# Binder notes: the tryptophan groove of a DinB family protein

A tryptophan is the most distinctive residue of this site, a broad aromatic face at one end of a groove lined mostly with greasy side chains. The target is a DinB family protein from Actinomycetes, possibly one domain of it. The binder is a 65-residue minibinder. Structures and binding effects on this page alike come from computed predictions, not from measurements.

Target sequence: MLARDDVAVRPAPAVWSPLEYACHVRDVFVVFADRATLMLTEDGPRFADWDQDAAAIAGRYWEQDPHRVAEELAEQGSHLSAVFAAVPPQSWARTGLRSNGSSFTVDSLGRYLLHDVVHHVADVSG

Starting binder: SRRRRRRREAEELFERFRRALRENRNLGEIIKYFVEFVVFLFKYFPGDPEVYFFFKKLKELFKFL

In silico complex, binder last:
């Protein structure tokens, strides 16, 4: 995916490039692994909003090295997988609070992760 | 060809993930297969219309769940 010359080219001004989307998925893996870890080690942690559009701008996703991004994506994906693979059966119900006051469980956090990645790609592909 | 082989590998990874979802397997396993599929797509299908095809299939799958 990230070896092509056009991976940083947006298909439309409001639509992320393959590079930008890969950076986003990498950072989703990081954020959600961190959140799951806190929910497994602390009682009812509270999470600040994560503004993914602001993160993309602050991180200058369009300028990142595609080869490095591919390595980081695989590394952070492996870490995320390990965190969720290690969840004890009784810990899936552990909670964390969203900024709006509603809660995740570890289970619902994992399901939200899947939906977030899929829906961002679907928006790009149309 | 290599492209056709990698497409078949992507289809196998997608089906592994889809099966895990359909069988309501452990969420940790579902996430593992999801990550393997997504990482494979980003590694081997750079900017290729087939990336979008597979993610469109993912979107349809989640509509029925």
């Amino acid at each position: 995916m990230l070896a092509r010359d056009d991976v940083a080219v947006r298909p439309a001004p409001a639509v992320w490039s393959p590079l930008e989307y890969a950076c986003h998925v990498r950072d989703v893996f990081v954020v959600f692994a961190d959140r799951a870890t806190l929910m497994l080690t602390e009682d009812g942690p509270r999470f600040a909003d994560w503004d993914q559009d602001a993160a993309a701008i602050a991180g200058r996703y369009w300028e990142q090295d595609p080869h490095r991004v591919a390595e980081e994506l695989a590394e952070q994906g492996s870490h995320l997988s390990a965190v969720f693979a290690a969840v004890p059966p009784q810990s899936w119900a552990r909670t964390g609070l969203r900024s709006n006051g509603s809660s995740f469980t570890v289970d619902s956090l994992g399901r939200y992760l899947l939906h977030d990645v899929v829906h961002h790609v679907a928006d790009v592909s149309g | 060809s290599r492209r056709r082989r990698r497409r078949r590998e992507a289809e196998e990874l997608f089906e592994r993930f889809r099966r895990a979802l359909r069988e309501n397997r452990n969420l940790g396993e579902i996430i593992k297969y999801f990550v393997e599929f997504v990482v494979f797509l980003f590694k081997y299908f750079p900017g290729d219309p087939e990336v979008y095809f597979f993610f469109k299939k993912l979107k349809e799958l989640f509509k029925f769940l």

## The site and the starting binder

The tryptophan is the target's W92. Near it lie the target's D107 and R111, then a greasy stretch through L114, V117 and V118. At the far end are the target's M1 and L2.

The binder has three helices. Helix 2 runs along the groove, with L27 by W92 and F42 by M1. A loop carries P46, and helix 3 returns with F55, L58, K59 and F62 facing the target.

## The P46 loop and the ends of helix 3

The first candidate combines K32H, L41M and P46A. In the starting binder, K32 and L41 only graze the target's S81 and M1. P46 sits against M1, L2, A3 and R4, and its backbone hydrogen-bonds to R4. With these mutations, the target is predicted to find an unchanged partner, so the starting binder remains the running best. H32 gains a hydrogen bond to S81, M41 has no lasting contact, and A46 keeps only M1. The new polar bond may offset the thinner loop contact.

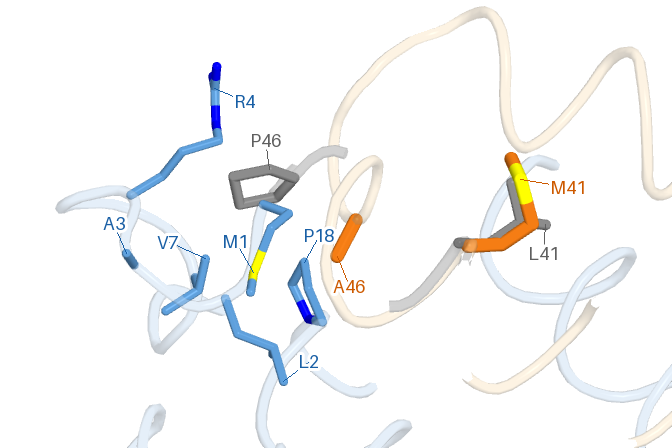
P46A and L41M beside the target's M1, L2, A3, R4, V7 and P18; old side chains gray, new ones orange, target residues blue. In every panel, a dashed line is a polar contact in that particular model; a bond that most other predictions lack is treated as absent in the text.

The next candidate has one mutation, L58M, on helix 3, where L58 rests against the target's V118. Under L58M, binding to the target is predicted to be better, and this candidate becomes the running best. M58 still meets V118, while neighboring P46, Y52 and F55 pick up V7, V121 and A122. Methionine's longer, more flexible side chain may let the helix settle more closely.

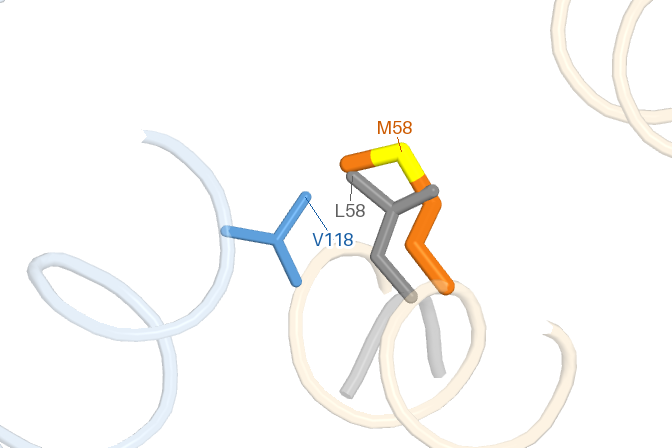
L58M beside the target's V118.

L27F, K59Q and L65V come next. L27 touches the target's W92, D107, G110 and R111. K59 touches H119 and A122 and forms a salt bridge with D123. L65 lies against R111, L114 and H115, with a backbone hydrogen bond to R111. Modelled in complex with the target, this variant is seemingly a far weaker binder, and the running best stands. F27 trades D107 for L114, Q59 loses the salt bridge, and V65 loses its lasting contacts. The lost charge pairing is one plausible cost, but the three mutations cannot be separated.

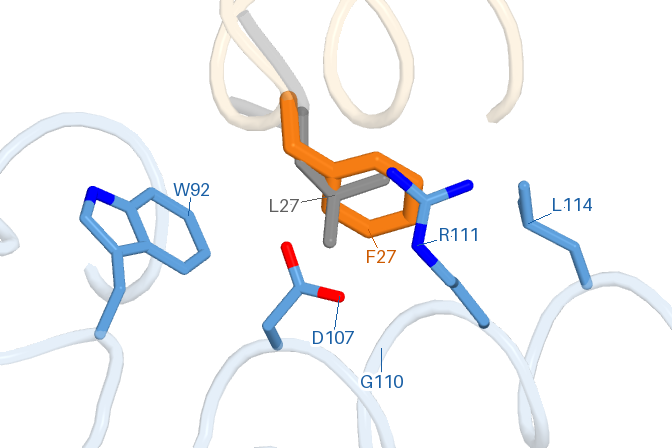
L27F beside the target's W92, D107, G110, R111 and L114.

## Helix 2 and the facing side of helix 3

The next candidate carries F34M, K43N and L65H. F34 fills space against the target's L114, V117 and V118, K43 grazes M1 and L2, and L65 holds R111, L114 and H115 as before. Together these mutations are predicted to make binding weaker, and the running best is kept. M34 shifts toward F29 and L113, and the N43 side chain hydrogen-bonds to the backbone of A70, but H65 has no lasting contact. Losing the greasy anchor at 65 may outweigh the new polar bond.

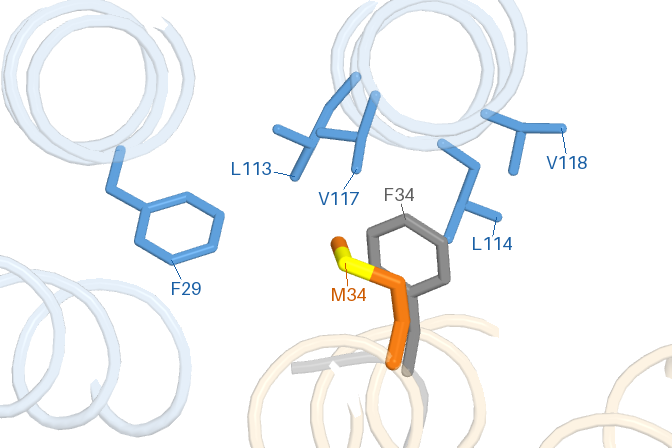
F34M beside the target's F29, L113, L114, V117 and V118.

V38R, Y52R and K59Q follow. V38 skims the target's V25 and F29, Y52 lies against V121 and V124, and K59 has its salt bridge with D123. The predicted call is worse, so nothing is carried forward. R38 reaches Y21, R52 only grazes S125, and Q59 keeps A122 but not the salt bridge. Swapping an aromatic ring for a charge beside valines is a likely part of the problem.

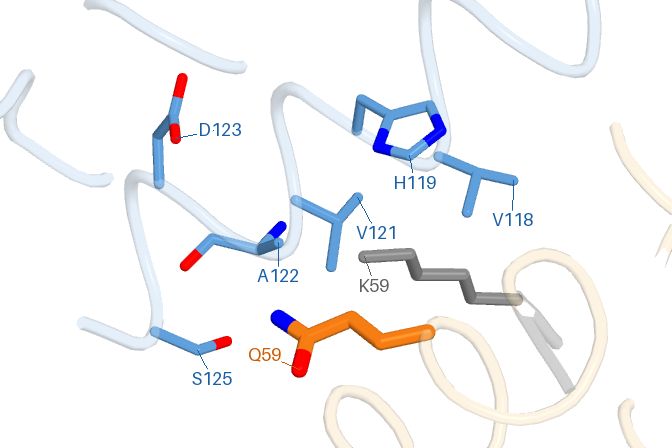
K59Q beside the target's V118, H119, V121, A122, D123 and S125.

K43R, K56R and F62L come next. K43 grazes the target's M1 and L2, K56 touches A122 and hydrogen-bonds to S125, and F62 rests against L114, H115 and V118. The trio is annotated as affinity-enhancing, again by prediction, and becomes the running best. R43 forms a backbone-to-backbone hydrogen bond with M1, R56 merely grazes A122, and L62 keeps all three of F62's contacts. These contacts do not show which mutation matters; leucine may simply fit position 62 with less bulk.

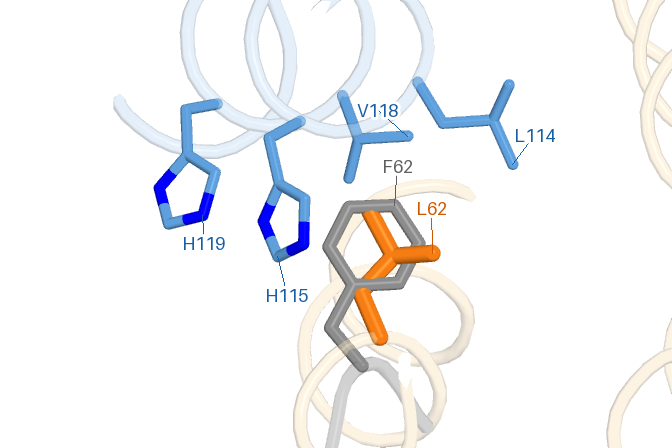
F62L beside the target's L114, H115, V118 and H119.

The next candidate puts V35R, F55A and L62K on that design. V35 touches the target's F29 and G77, F55 covers V118, V121 and A122, and L62 has the contacts just described. The target is expected to find a much looser partner here, and the running best stands. R35 stays near F29 and G77, A55 keeps only V121, and K62 moves to H119. Two new charges and a lost ring in a greasy groove plausibly explain much of this.

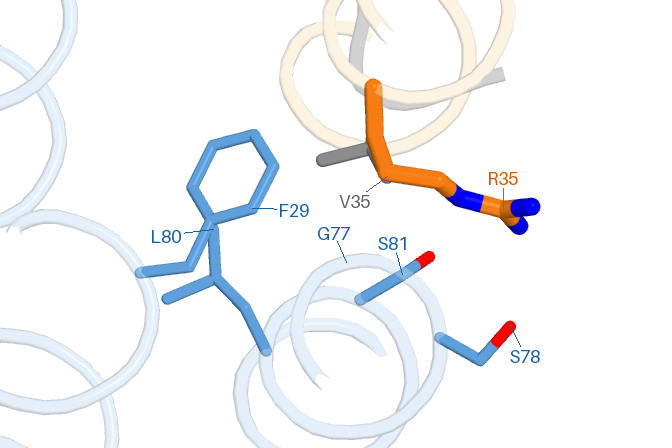
V35R beside the target's F29, G77, S78, L80 and S81.

I31V, R43Q and F55M are tried next. I31 touches the target's F84, G110 and L114, R43 has its backbone bond with M1, and F55 spans V118, V121 and A122. Under this set, binding is predicted to be worse, and the running best is unchanged. V31 keeps only F84, Q43 retains the backbone bond, and M55 retains all three contacts. The shorter side chain at 31 may leave a small gap, though that is uncertain.

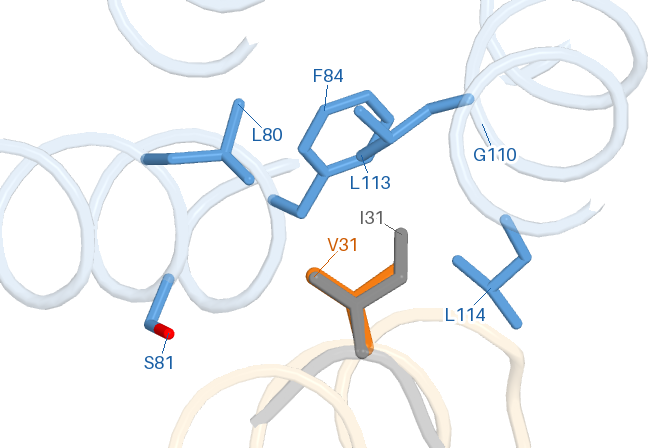
I31V beside the target's L80, S81, F84, G110, L113 and L114.

## The helix 1–2 turn and the C-terminal end

N26D, M58L and L62F form the next candidate; the last two restore the starting residues. N26 has no lasting contact, M58 rests against the target's V118, and L62 against L114, H115 and V118. In its modelled complex, this variant is seemingly a far weaker binder, so M58 and L62 stay in the running best. D26 grazes W92, while L58 and F62 keep the old contacts. So the direct contacts at these positions do not explain the size of the drop.

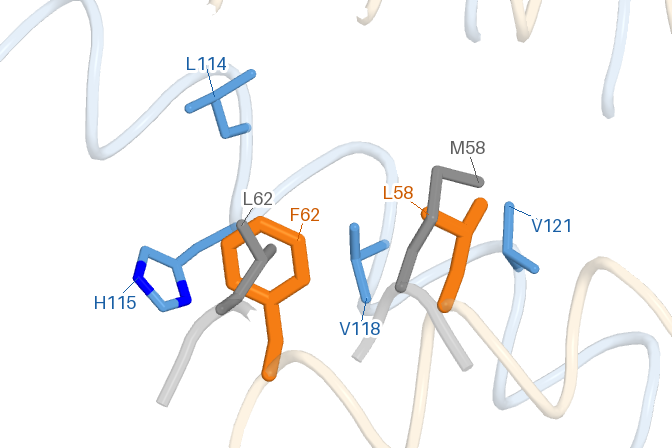
L62F and M58L beside the target's L114, H115, V118 and V121.

L27V, I31V and F42Q come next. L27 touches the target's W92, D107, G110 and R111, I31 touches F84, G110 and L114, and F42 covers Y21, A22, V25 and L73. The set is predicted to make binding no different, and the running best stays. V27 loses only D107, V31 shifts to L80, F84 and L113, and Q42 keeps just L73. The two valines remain greasy, which may help the design absorb the thinner contact at 42.

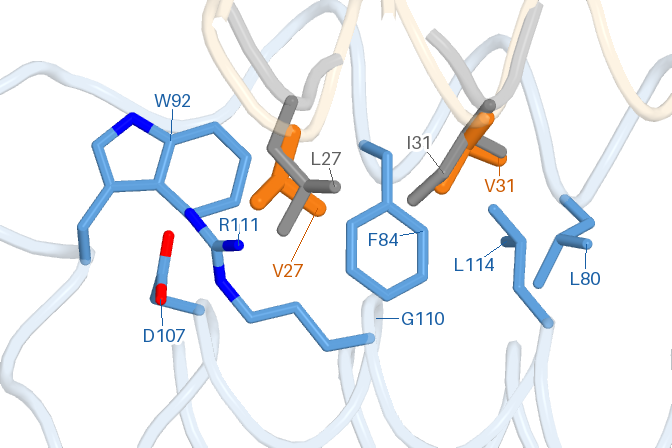
I31V and L27V beside the target's L80, F84, W92, D107, G110, R111 and L114.

N26Y, G47P and F55V follow. N26 has no lasting contact, G47 grazes the target's P18, and F55 spans V118, V121 and A122. The computed call is far worse, and the running best is retained. Y26 grazes A85 and W92, P47 meets S125, and V55 loses V118. Valine is smaller than phenylalanine and probably fills less of the groove, but the other two mutations may also contribute.

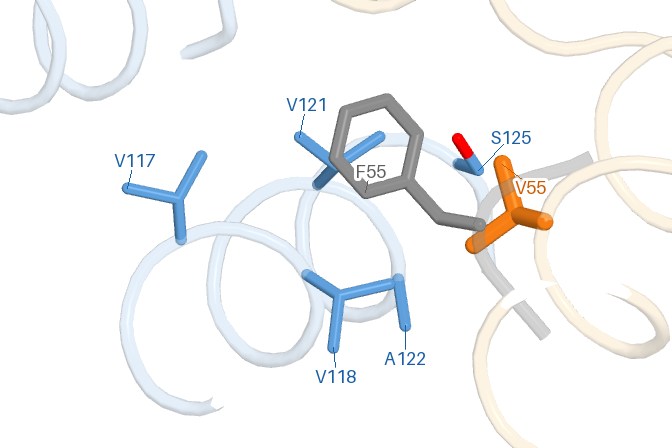
F55V beside the target's V117, V118, V121, A122 and S125.

F45L, F53R and L65F are next. F45 and F53 have no lasting contact, and L65 lies against the target's R111 and L114. The candidate is annotated as affinity-enhancing by the model and becomes the running best. L45 and R53 still stand clear of the target, while F65 keeps R111 and L114 and its backbone hydrogen-bonds to H115. The larger aromatic side chain may cover more greasy surface, but the gain belongs to the set.

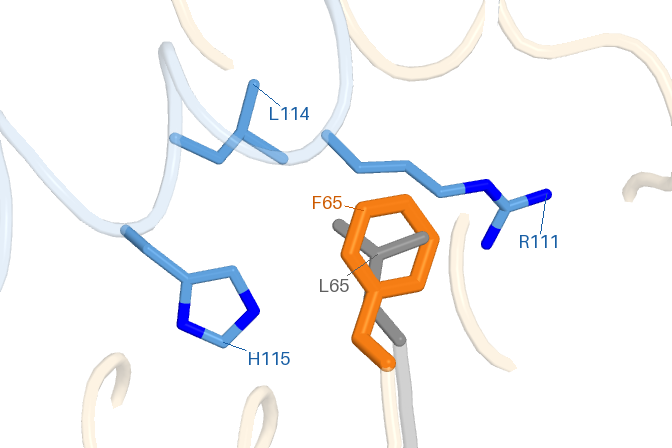
L65F beside the target's R111, L114 and H115.

## The S125 and S81 rims, and the W92 corner

R16K, Y44E and R56K are tried on that design. R16 has no lasting contact, Y44 grazes the target's M1, and R56 now hydrogen-bonds to S125. The target is predicted to find an unchanged partner, and the running best stays. K16 remains clear, E44 still grazes M1, and K56 skims A122, S125 and G126 without the hydrogen bond. Positive charge is preserved at 16 and 56, which may be enough at this rim.

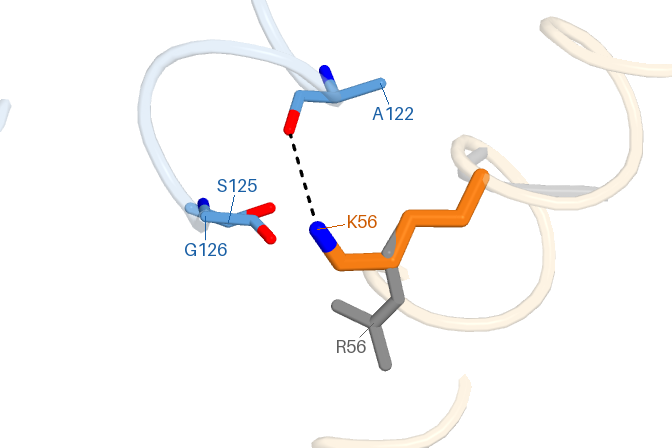
R56K beside the target's A122, S125 and G126.

The next candidate has F17V, F55E and L62W. F17 on helix 1 touches the target's L114, F55 covers V117, V118, V121 and A122, and L62 meets L114 and V118. Under these mutations, binding is predicted to be far worse, and the running best stands. The whole pose shifts: V17 has no lasting contact, E55 meets S125, and W62 meets V118, H119 and A122. An acid in place of a greasy ring is a likely contributor.

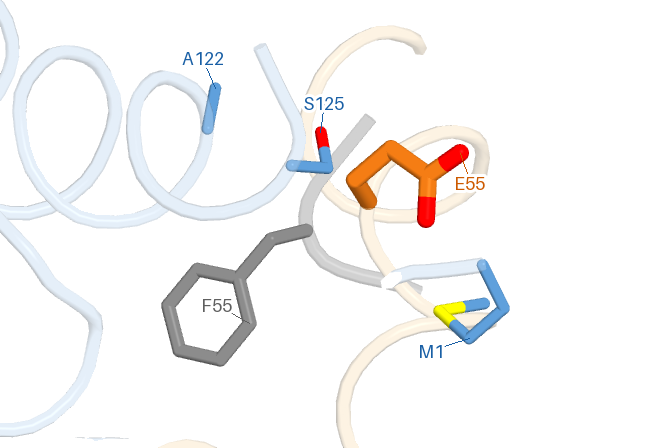
F55E beside the target's M1, A122 and S125, with the old binder laid onto the new pose.

K32R stands alone in the next candidate. K32 grazes the target's S81. In the model, the variant is seemingly no different as a binder, so the running best is unchanged. R32 grazes S81 too, and the positive charge is the same, which fits the flat result.

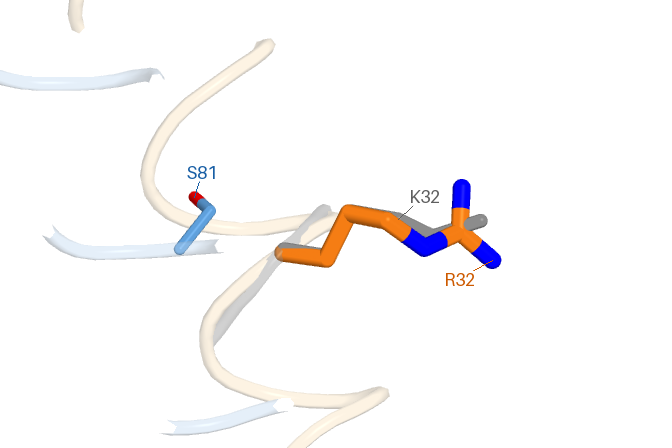
K32R beside the target's S81.

L27E, V38F and P46W close the series. L27 touches the target's W92, D107, G110 and R111, V38 skims V25, F29 and V117, and P46 rests against M1, L2 and V7. Together they are predicted to make binding far weaker, and the running best holds. E27 gains a salt bridge with R111 but sits close to D107, which carries the same charge. F38 meets Y21, V25, V117 and V121, while W46 meets M1, P18, Y21 and V121. Repulsion from D107 may offset the R111 pairing, though the two bulky mutations could matter as much.

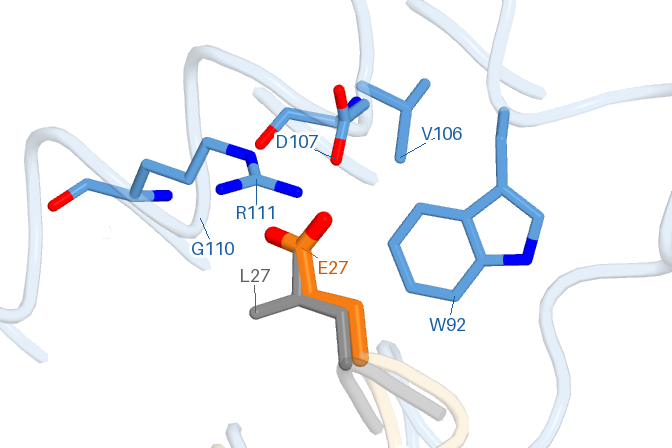
L27E beside the target's W92, V106, D107, G110 and R111.

The overall best is therefore the candidate that brought in L65F. It differs from the starting binder by K43R, F45L, F53R, K56R, L58M, F62L and L65F, and is predicted to bind far better.

Final binder: SRRRRRRREAEELFERFRRALRENRNLGEIIKYFVEFVVFLFRYLPGDPEVYRFFRKMKELLKFF

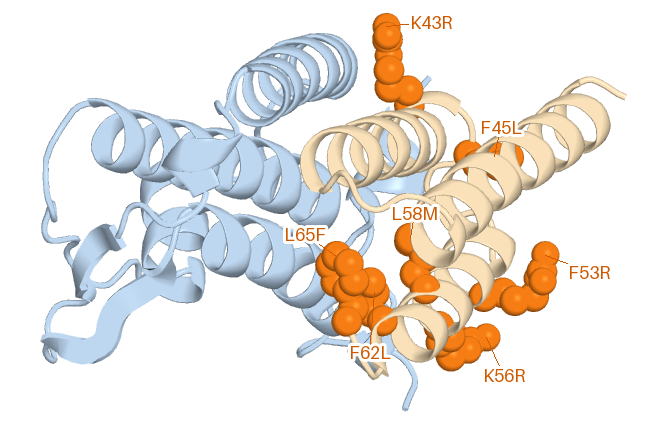
The whole final complex, target pale blue and binder pale orange, with side chains that differ from the start as orange spheres.

## What this target wants from a binder

The predictions favor a greasy ridge along helices 2 and 3. Near the target's W92, position 27 wants a mid-sized aliphatic side chain: leucine is kept and valine is tolerated in one set, while phenylalanine and glutamate appear only in sets that fall far behind. Position 31 suits isoleucine, with valine giving mixed results.

On helix 3, phenylalanine at 55 looks important, since alanine, methionine, valine and glutamate all sit in losing sets. Methionine at 58 has the clearest support, having been tested alone. Leucine is favored at 62 over lysine, phenylalanine or tryptophan, and phenylalanine at 65 over leucine, valine or histidine, though always in company. Lysine at 59 is worth keeping for its salt bridge with the target's D123.

The edges are more forgiving. Position 32 accepts lysine, arginine or histidine, and position 56 accepts arginine or lysine. At 46, proline can become alanine in one neutral set, while tryptophan appears in a much weaker one.

What to avoid, on these predictions, is charge placed in the greasy groove, an acid beside D107, and loss of the ring at 55. Most of these lessons come from combined mutations, so they are best treated as leads to test one at a time.